Biochemist: This site on a Bacillus adhesin mixes hydrophobic side chains with exposed backbone and an acidic loop. How does a nanobody cover the greasy parts while satisfying the polar groups beside them? Numbering runs sequentially along each chain, not by an antibody scheme.

The target: MVITESAKQMLTRIIKEQNADGIRFYFAGQGCCGPQLGITLDAPEADDEIKVINGIQVAFDKRILNMTTDVTLDQQGGQLALLGGGDNGCC

The starting nanobody: EVQLVESGGGLVQAGGSLRLFCAASGFPVQYFRIAWLRQAPGKRREWVALIDLALNTQYADSVKDRFTISRDNAKNTVSLQMNSLKPEDTAIYFCARIKRNRPDLWGQGTQVTVSS

Folding the sequences together gives this model.
């Protein structure tokens, strides 16, 4: 996965402001295009896979880890956005 | 001080629509997972809808395709659009901030009553 420089700058500020350790990608349930993932500032859970990406600590729920390979975390207009992972137009 | 205040509840006939609002004070809603939950008389509180930092949304199966959660960062609010309401949707609706996979801040709730 990729974290853009603009996303890194926003995340670094948010993490410091909220006294968080980093970000966590969580299993958001089953969608029409397969498993969905979400993002939160929560601390890692016991079984998470933890990586450092572009200087940001990232915890992954193991159920969604494989689907994050092609994902880009970007910032667009002051809003975090998850991009990539193929585009089938399903949802 | 941090606070969540729900509003927009009321009495509505079955098949009708209602929009609930959750106003946050003391923190930016966009940095957290925010959920709507509800509690019907004599029942446990159940989750209804959730929105996260990147605008990913989730819904309970019982409300999917009828309810829509959304967020307005400028107004620091989260809302729940409820369409095609049924008497079974009657409950007190609560807005909650989710931290460490659990609510850490609740509003007082707003009553929604759906009559037949």
């Amino acid at each position: 996965m990729v974290i853009t420089e603009s996303a890194k700058q926003m995340l670094t500020r948010i993490i410091k402001e909220q006294n968080a350790d980093g970000i966590r990608f969580y299993f958001a349930g089953q969608g029409c295009c397969g498993p969905q993932l979400g993002i939160t500032l929560d601390a890692p859970e016991a079984d998470d896979e933890i990586k450092v990406i572009n200087g940001i600590q990232v915890a992954f729920d193991k159920r969604i880890l494989n689907m994050t390979t092609d994902v880009t975390l970007d910032q667009q207009g002051g809003q975090l956005a998850l991009l990539g992972g193929g585009d089938n137009g399903c949802c | 001080e941090v606070q969540l205040v729900e509003s927009g509840g009321g009495l509505v006939q079955a098949g009708g629509s209602l929009r609930l609002f959750c106003a946050a004070s003391g923190f930016p809603v966009q940095y957290f997972r925010i959920a709507w939950l509800r509690q019907a008389p004599g029942k446990r509180r159940e989750w209804v809808a959730l929105i996260d930092l990147a605008l990913n949304t989730q819904y309970a199966d019982s409300v999917k395709d009828r309810f829509t959660i959304s967020r307005d960062n400028a107004k620091n609010t989260v809302s729940l659009q409820m369409n095609s309401l049924k008497p079974e949707d009657t409950a007190i609706y609560f807005c909650a901030r989710i931290k460490r996979n659990r609510p850490d801040l609740w509003g007082q709730g707003t009553q929604v009553t759906v009559s037949s």

Structural biologist: These structures and binding effects are model predictions, and experiments might show something different. Each round is compared with the parent, the best design up to that point.

Biochemist: Is binding impaired by T57S, in CDR2?

Structural biologist: No, it's predicted to be preserved. T57 only grazes the target's Q36, and serine makes no lasting contact, so the methyl group seems dispensable. A tie leaves the parent in place.

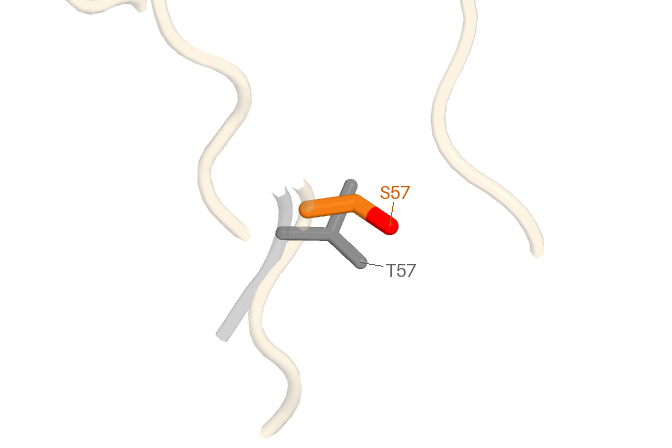
T57S, with the old side chain gray and the new one orange; target residues, otherwise blue, are too distant to appear. Each close-up shows one of several predicted models, with close polar atoms joined by dashes; the discussion ignores those that don't recur across predictions.

Biochemist: Would you expect K99R, in CDR3, to help this binder engage the target?

Structural biologist: No, modelled engagement seems unaffected. Lysine and arginine both merely brush the target's D42, without forming a salt bridge. We keep lysine.

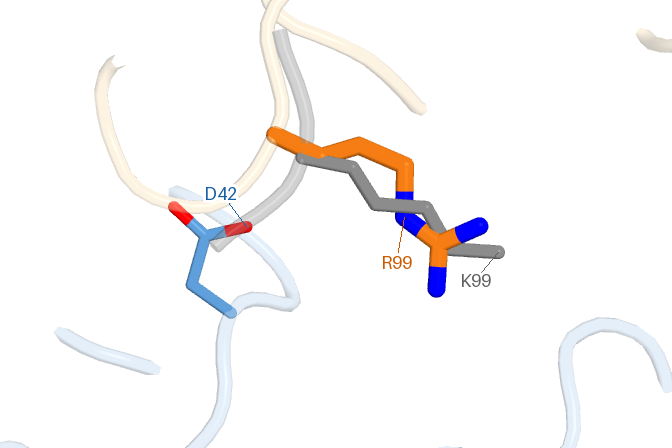
K99R beside target D42.

Biochemist: If K99E reverses that charge, would you call the result a stronger or weaker binder?

Structural biologist: Neither; the prediction is comparable to before. Glutamate also just grazes target D42, though the binder's Q58 loses its hydrogen bond to the backbone of target A28. Positive charge at 99 appears unnecessary. The parent stays.

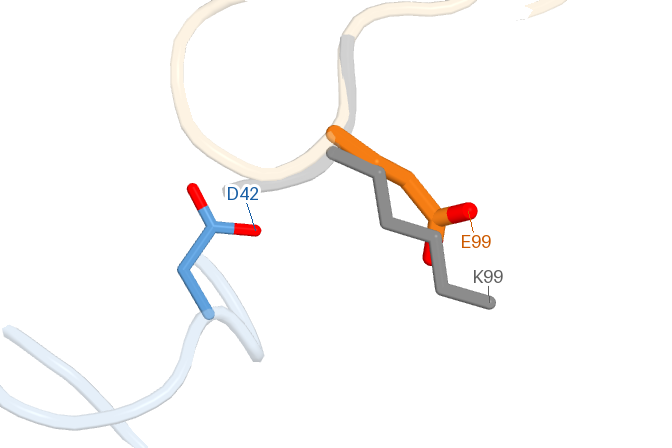
K99E beside target D42.

Biochemist: Is binding impaired by L55I/N56D, in CDR2?

Structural biologist: Yes, severely, the prediction says. In the parent, L55 rests against target Q79, and N56 lightly touches target L37 and G38. The variant has no reliable bound arrangement, so contacts can't tell us whether the altered branching, the new charge or both are responsible.

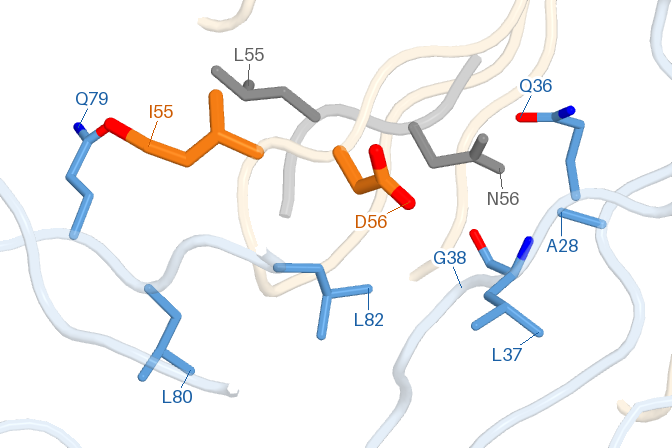
L55I/N56D with target residues including L37, G38, Q79 and L80.

Biochemist: Would you expect R33F/K99T, in CDR1 and CDR3, to help?

Structural biologist: No, I'd expect it to hinder engagement greatly. R33 lies against target Y26 and T40 and forms a salt bridge with D42, which K99 hardly touches. The variant can't be placed with confidence. Phenylalanine cannot make that salt bridge, a plausible cause, but this round doesn't separate the substitutions.

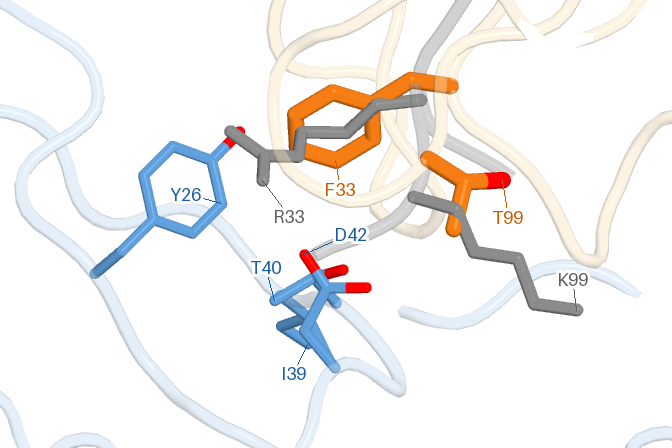
R33F/K99T with target Y26, I39, T40 and D42.

Biochemist: With P28K, in CDR1, is the binder stronger or weaker?

Structural biologist: Neither; computed binding is comparable. Proline has no persistent contact, and lysine only skims target E17. The binder's A54 picks up packing against target L80, without evident benefit, so the parent stands.

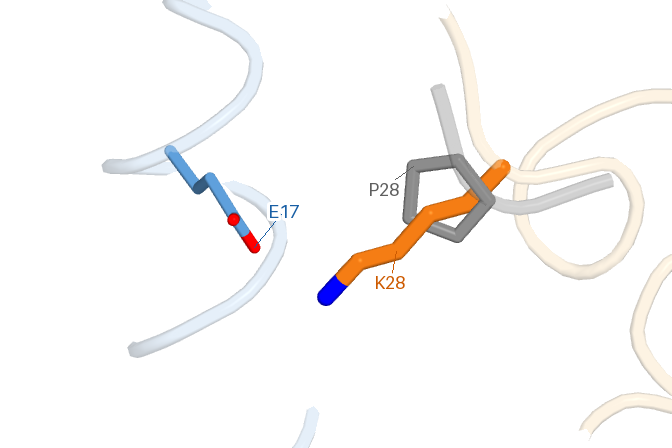
P28K near target E17.

Biochemist: Is binding impaired by L53F, in CDR2?

Structural biologist: Yes, it's predicted to be impaired. L53 nestles against target L41 and L80 while its backbone hydrogen-bonds to Q79. Phenylalanine gives no trustworthy placement; perhaps the ring is too bulky for that hydrophobic patch.

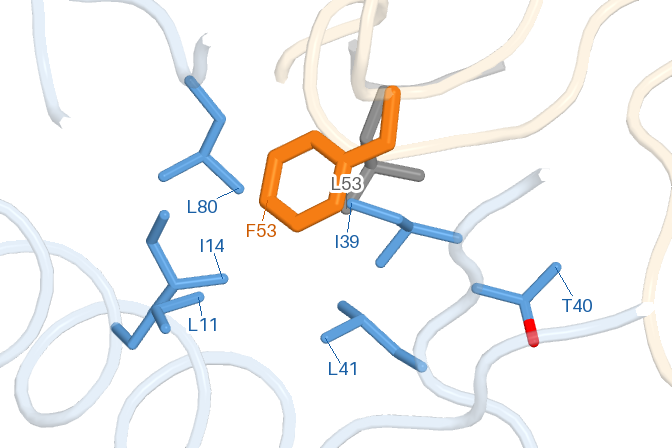
L53F among target residues including I39, L41 and L80.

Biochemist: Would you expect R33G to help engagement?

Structural biologist: No, it's expected to hinder it badly. Glycine removes the side chain that meets target Y26, T40 and D42, and no dependable complex emerges. This time the substitution stands alone, suggesting that arginine's packing and charge matter, though added loop flexibility could contribute.

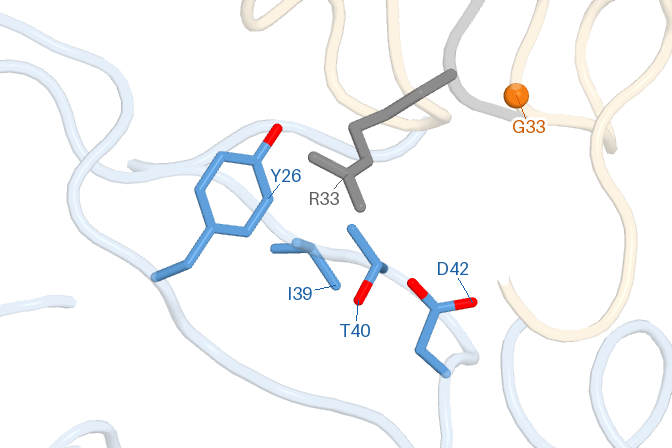
R33G with target Y26, I39, T40 and D42.

Biochemist: If D52Q is made in CDR2, would you call the result stronger or weaker?

Structural biologist: Weaker, by prediction. D52 sits against target Y26 and hydrogen-bonds to both that tyrosine and the backbone of target I39. The variant's position is uncertain, but a longer, neutral glutamine may be unable to reproduce that geometry.

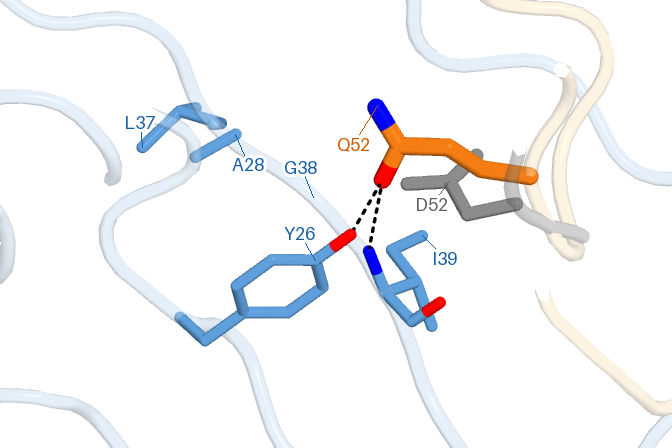
D52Q with target residues including Y26, G38 and I39.

Biochemist: Is binding impaired by Y31H/L53I, in CDR1 and CDR2?

Structural biologist: Not at all; predicted binding is enhanced, and this becomes the parent. Histidine keeps tyrosine's packing against I14 and Q18 on the target's helix, exchanging a hydrogen bond to R13 for one to Q18. Isoleucine keeps leucine's contacts and adds target I39 and T40, while the binder's A54 gains target L80. Isoleucine's shape may suit that strand better, but neither substitution can take the credit alone.

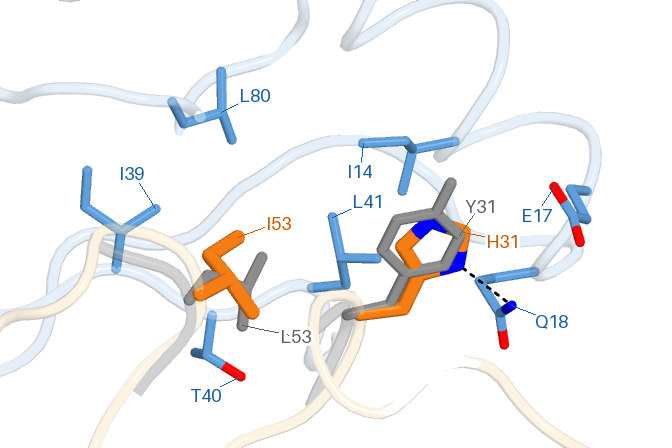
Y31H/L53I with target residues including I14, Q18, I39, T40, L41 and L80.

Biochemist: Would you expect D52F to help this new parent?

Structural biologist: No, in the model it hinders engagement. The ring lies against target Y26, A28, G38 and T40, but gives up aspartate's hydrogen bond to the I39 backbone. The binder's I53 gains a backbone hydrogen bond with target I39, and its N56 gains packing and a hydrogen bond at target L37. Apparently these additions don't repay the loss of a well-placed polar group.

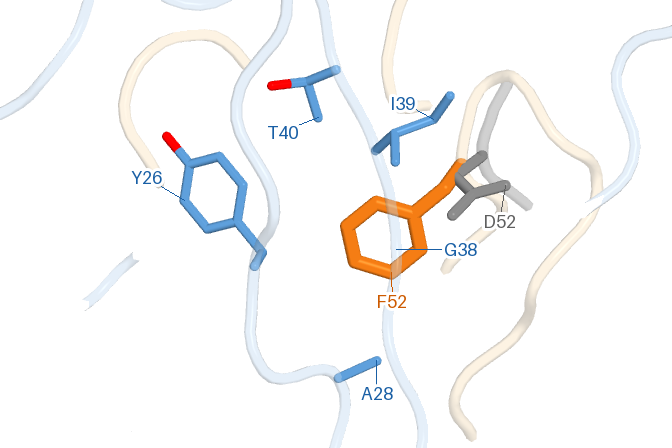
D52F with target Y26, A28, G38, I39 and T40.

Biochemist: Does L55V make a stronger or weaker binder?

Structural biologist: Much weaker, as computed. Leucine's packing against target Q79 dwindles to glancing contact with Q79 and L80. The binder's Q58 loses its bond to the target backbone, its D52 gains target G38, and its H31 trades side-chain contacts with target Q18 for a hydrogen bond to E17 and a backbone one to Q18. A shorter side chain, branched close to the backbone, may unsettle how the binder sits. That fits L55I/N56D too.

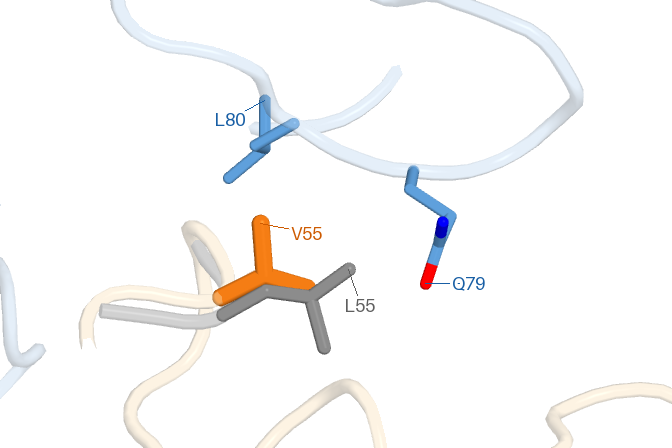
L55V beside target Q79 and L80.

Biochemist: Is binding impaired by K99R on the current parent?

Structural biologist: Yes, this time it's predicted to suffer. Arginine grazes target Q18 as well as D42. The binder's H31 shifts as it does with L55V, and I53 loses target T40, although R33 gains a hydrogen bond there. Perhaps arginine disturbs contacts that the starting design lacks, which would explain why it is neutral in that setting.

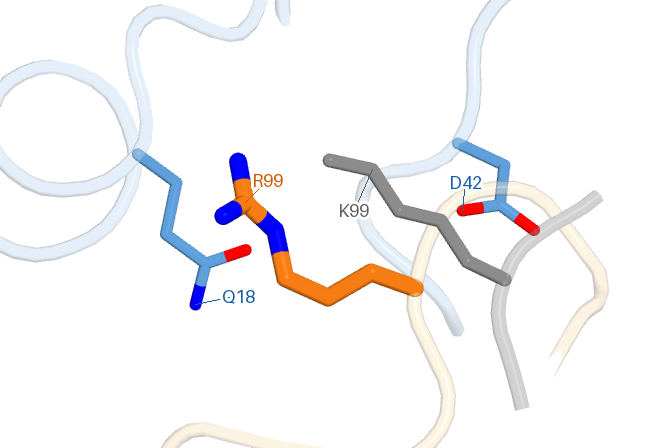
K99R with target Q18 and D42.

Biochemist: Would you expect R100Q, in CDR3, to help?

Structural biologist: Yes, the prediction says it should, and we carry it forward. Glutamine retains the hydrogen bond from its own backbone to target D42, adds packing against that residue, and hydrogen-bonds to the backbone of target A43. Even beside an acidic loop, a neutral amide that fits seems more useful than an arginine with no salt bridge.

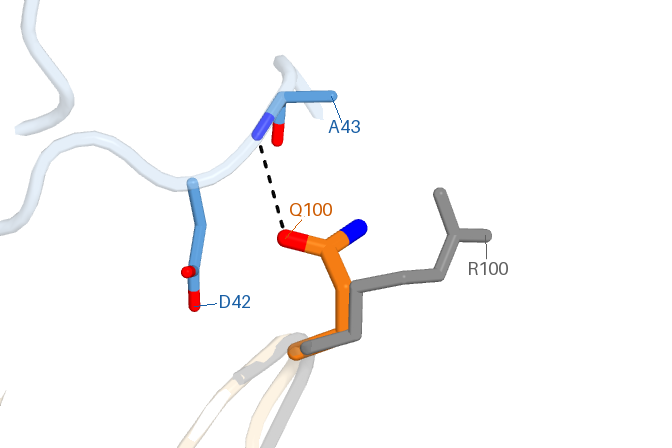
R100Q with target D42 and A43.

Biochemist: If K99W is added, would you call the result stronger or weaker?

Structural biologist: Stronger in the model, making it the new parent. Where lysine hardly reaches target D42, tryptophan settles against L41. The binder's N101 regains a backbone hydrogen bond to target D42 but loses its bond to E45, and the binder's D52 loses its bond to target Y26. Covering a leucine with a broad ring plausibly outweighs those losses.

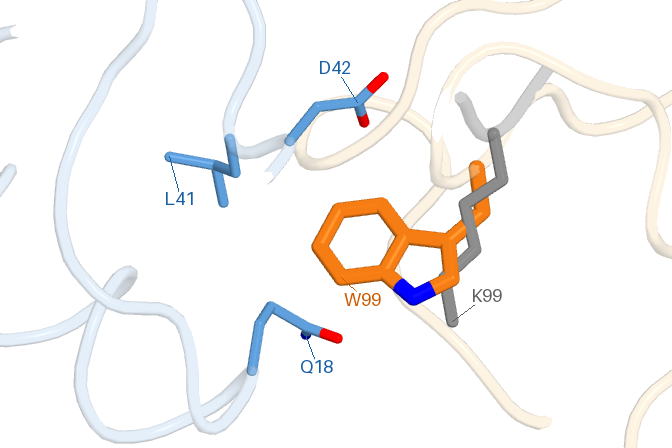
K99W with target Q18, L41 and D42.

Biochemist: Is binding impaired by D52G?

Structural biologist: Yes, predicted binding falls sharply. Aspartate's packing against target Y26 and I39 and its bond to the I39 backbone give way to a faint touch on Y26. The binder's I53 also loses target T40 and L80, and a new hydrogen bond from N56 to target Y26 doesn't compensate. Aspartate may both grip the strand and position its neighbour.

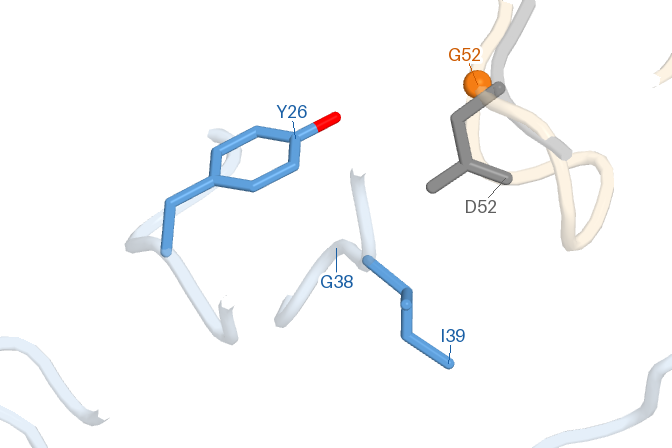
D52G with target Y26, G38 and I39.

Biochemist: Which design is best overall?

Structural biologist: Y31H/L53I/K99W/R100Q, which is predicted to bind far better than the start, with a confidently modelled interface.

Its sequence: EVQLVESGGGLVQAGGSLRLFCAASGFPVQHFRIAWLRQAPGKRREWVALIDIALNTQYADSVKDRFTISRDNAKNTVSLQMNSLKPEDTAIYFCARIWQNRPDLWGQGTQVTVSS

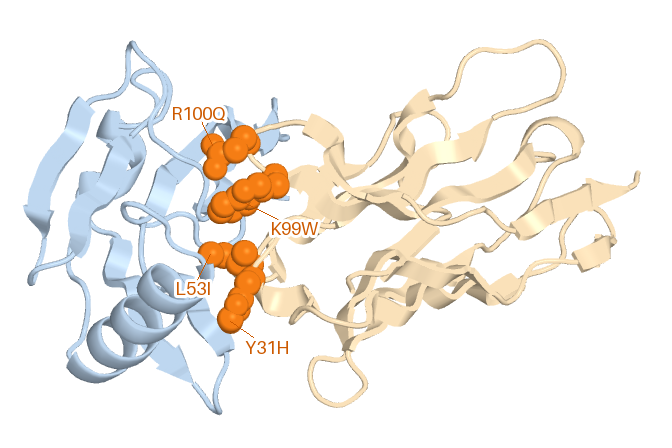
The final complex, with the target pale blue, the binder pale orange and the substituted side chains as orange spheres.

Biochemist: So what does this target want from a binder?

Structural biologist: The predictions favor two polar anchors: R33, paired with target D42, and D52, bonded to the backbone of target I39. Around them, they favor an aliphatic side chain at 53 against target L41 and L80, with isoleucine supported only alongside H31 at the helix. Leucine suits 55, against the target Q79 that framework R71 and N73 also hydrogen-bond. In CDR3, they favor tryptophan at 99 to cover target L41 and glutamine at 100 to reach the loop backbone.

They argue against removing R33, replacing D52 with something longer, aromatic or minimal, putting phenylalanine at 53, or using a beta-branched residue at 55. Swapping charged residues at 99 offers no predicted gain, and the binder's peripheral positions 28 and 57 seem indifferent to the substitutions tried.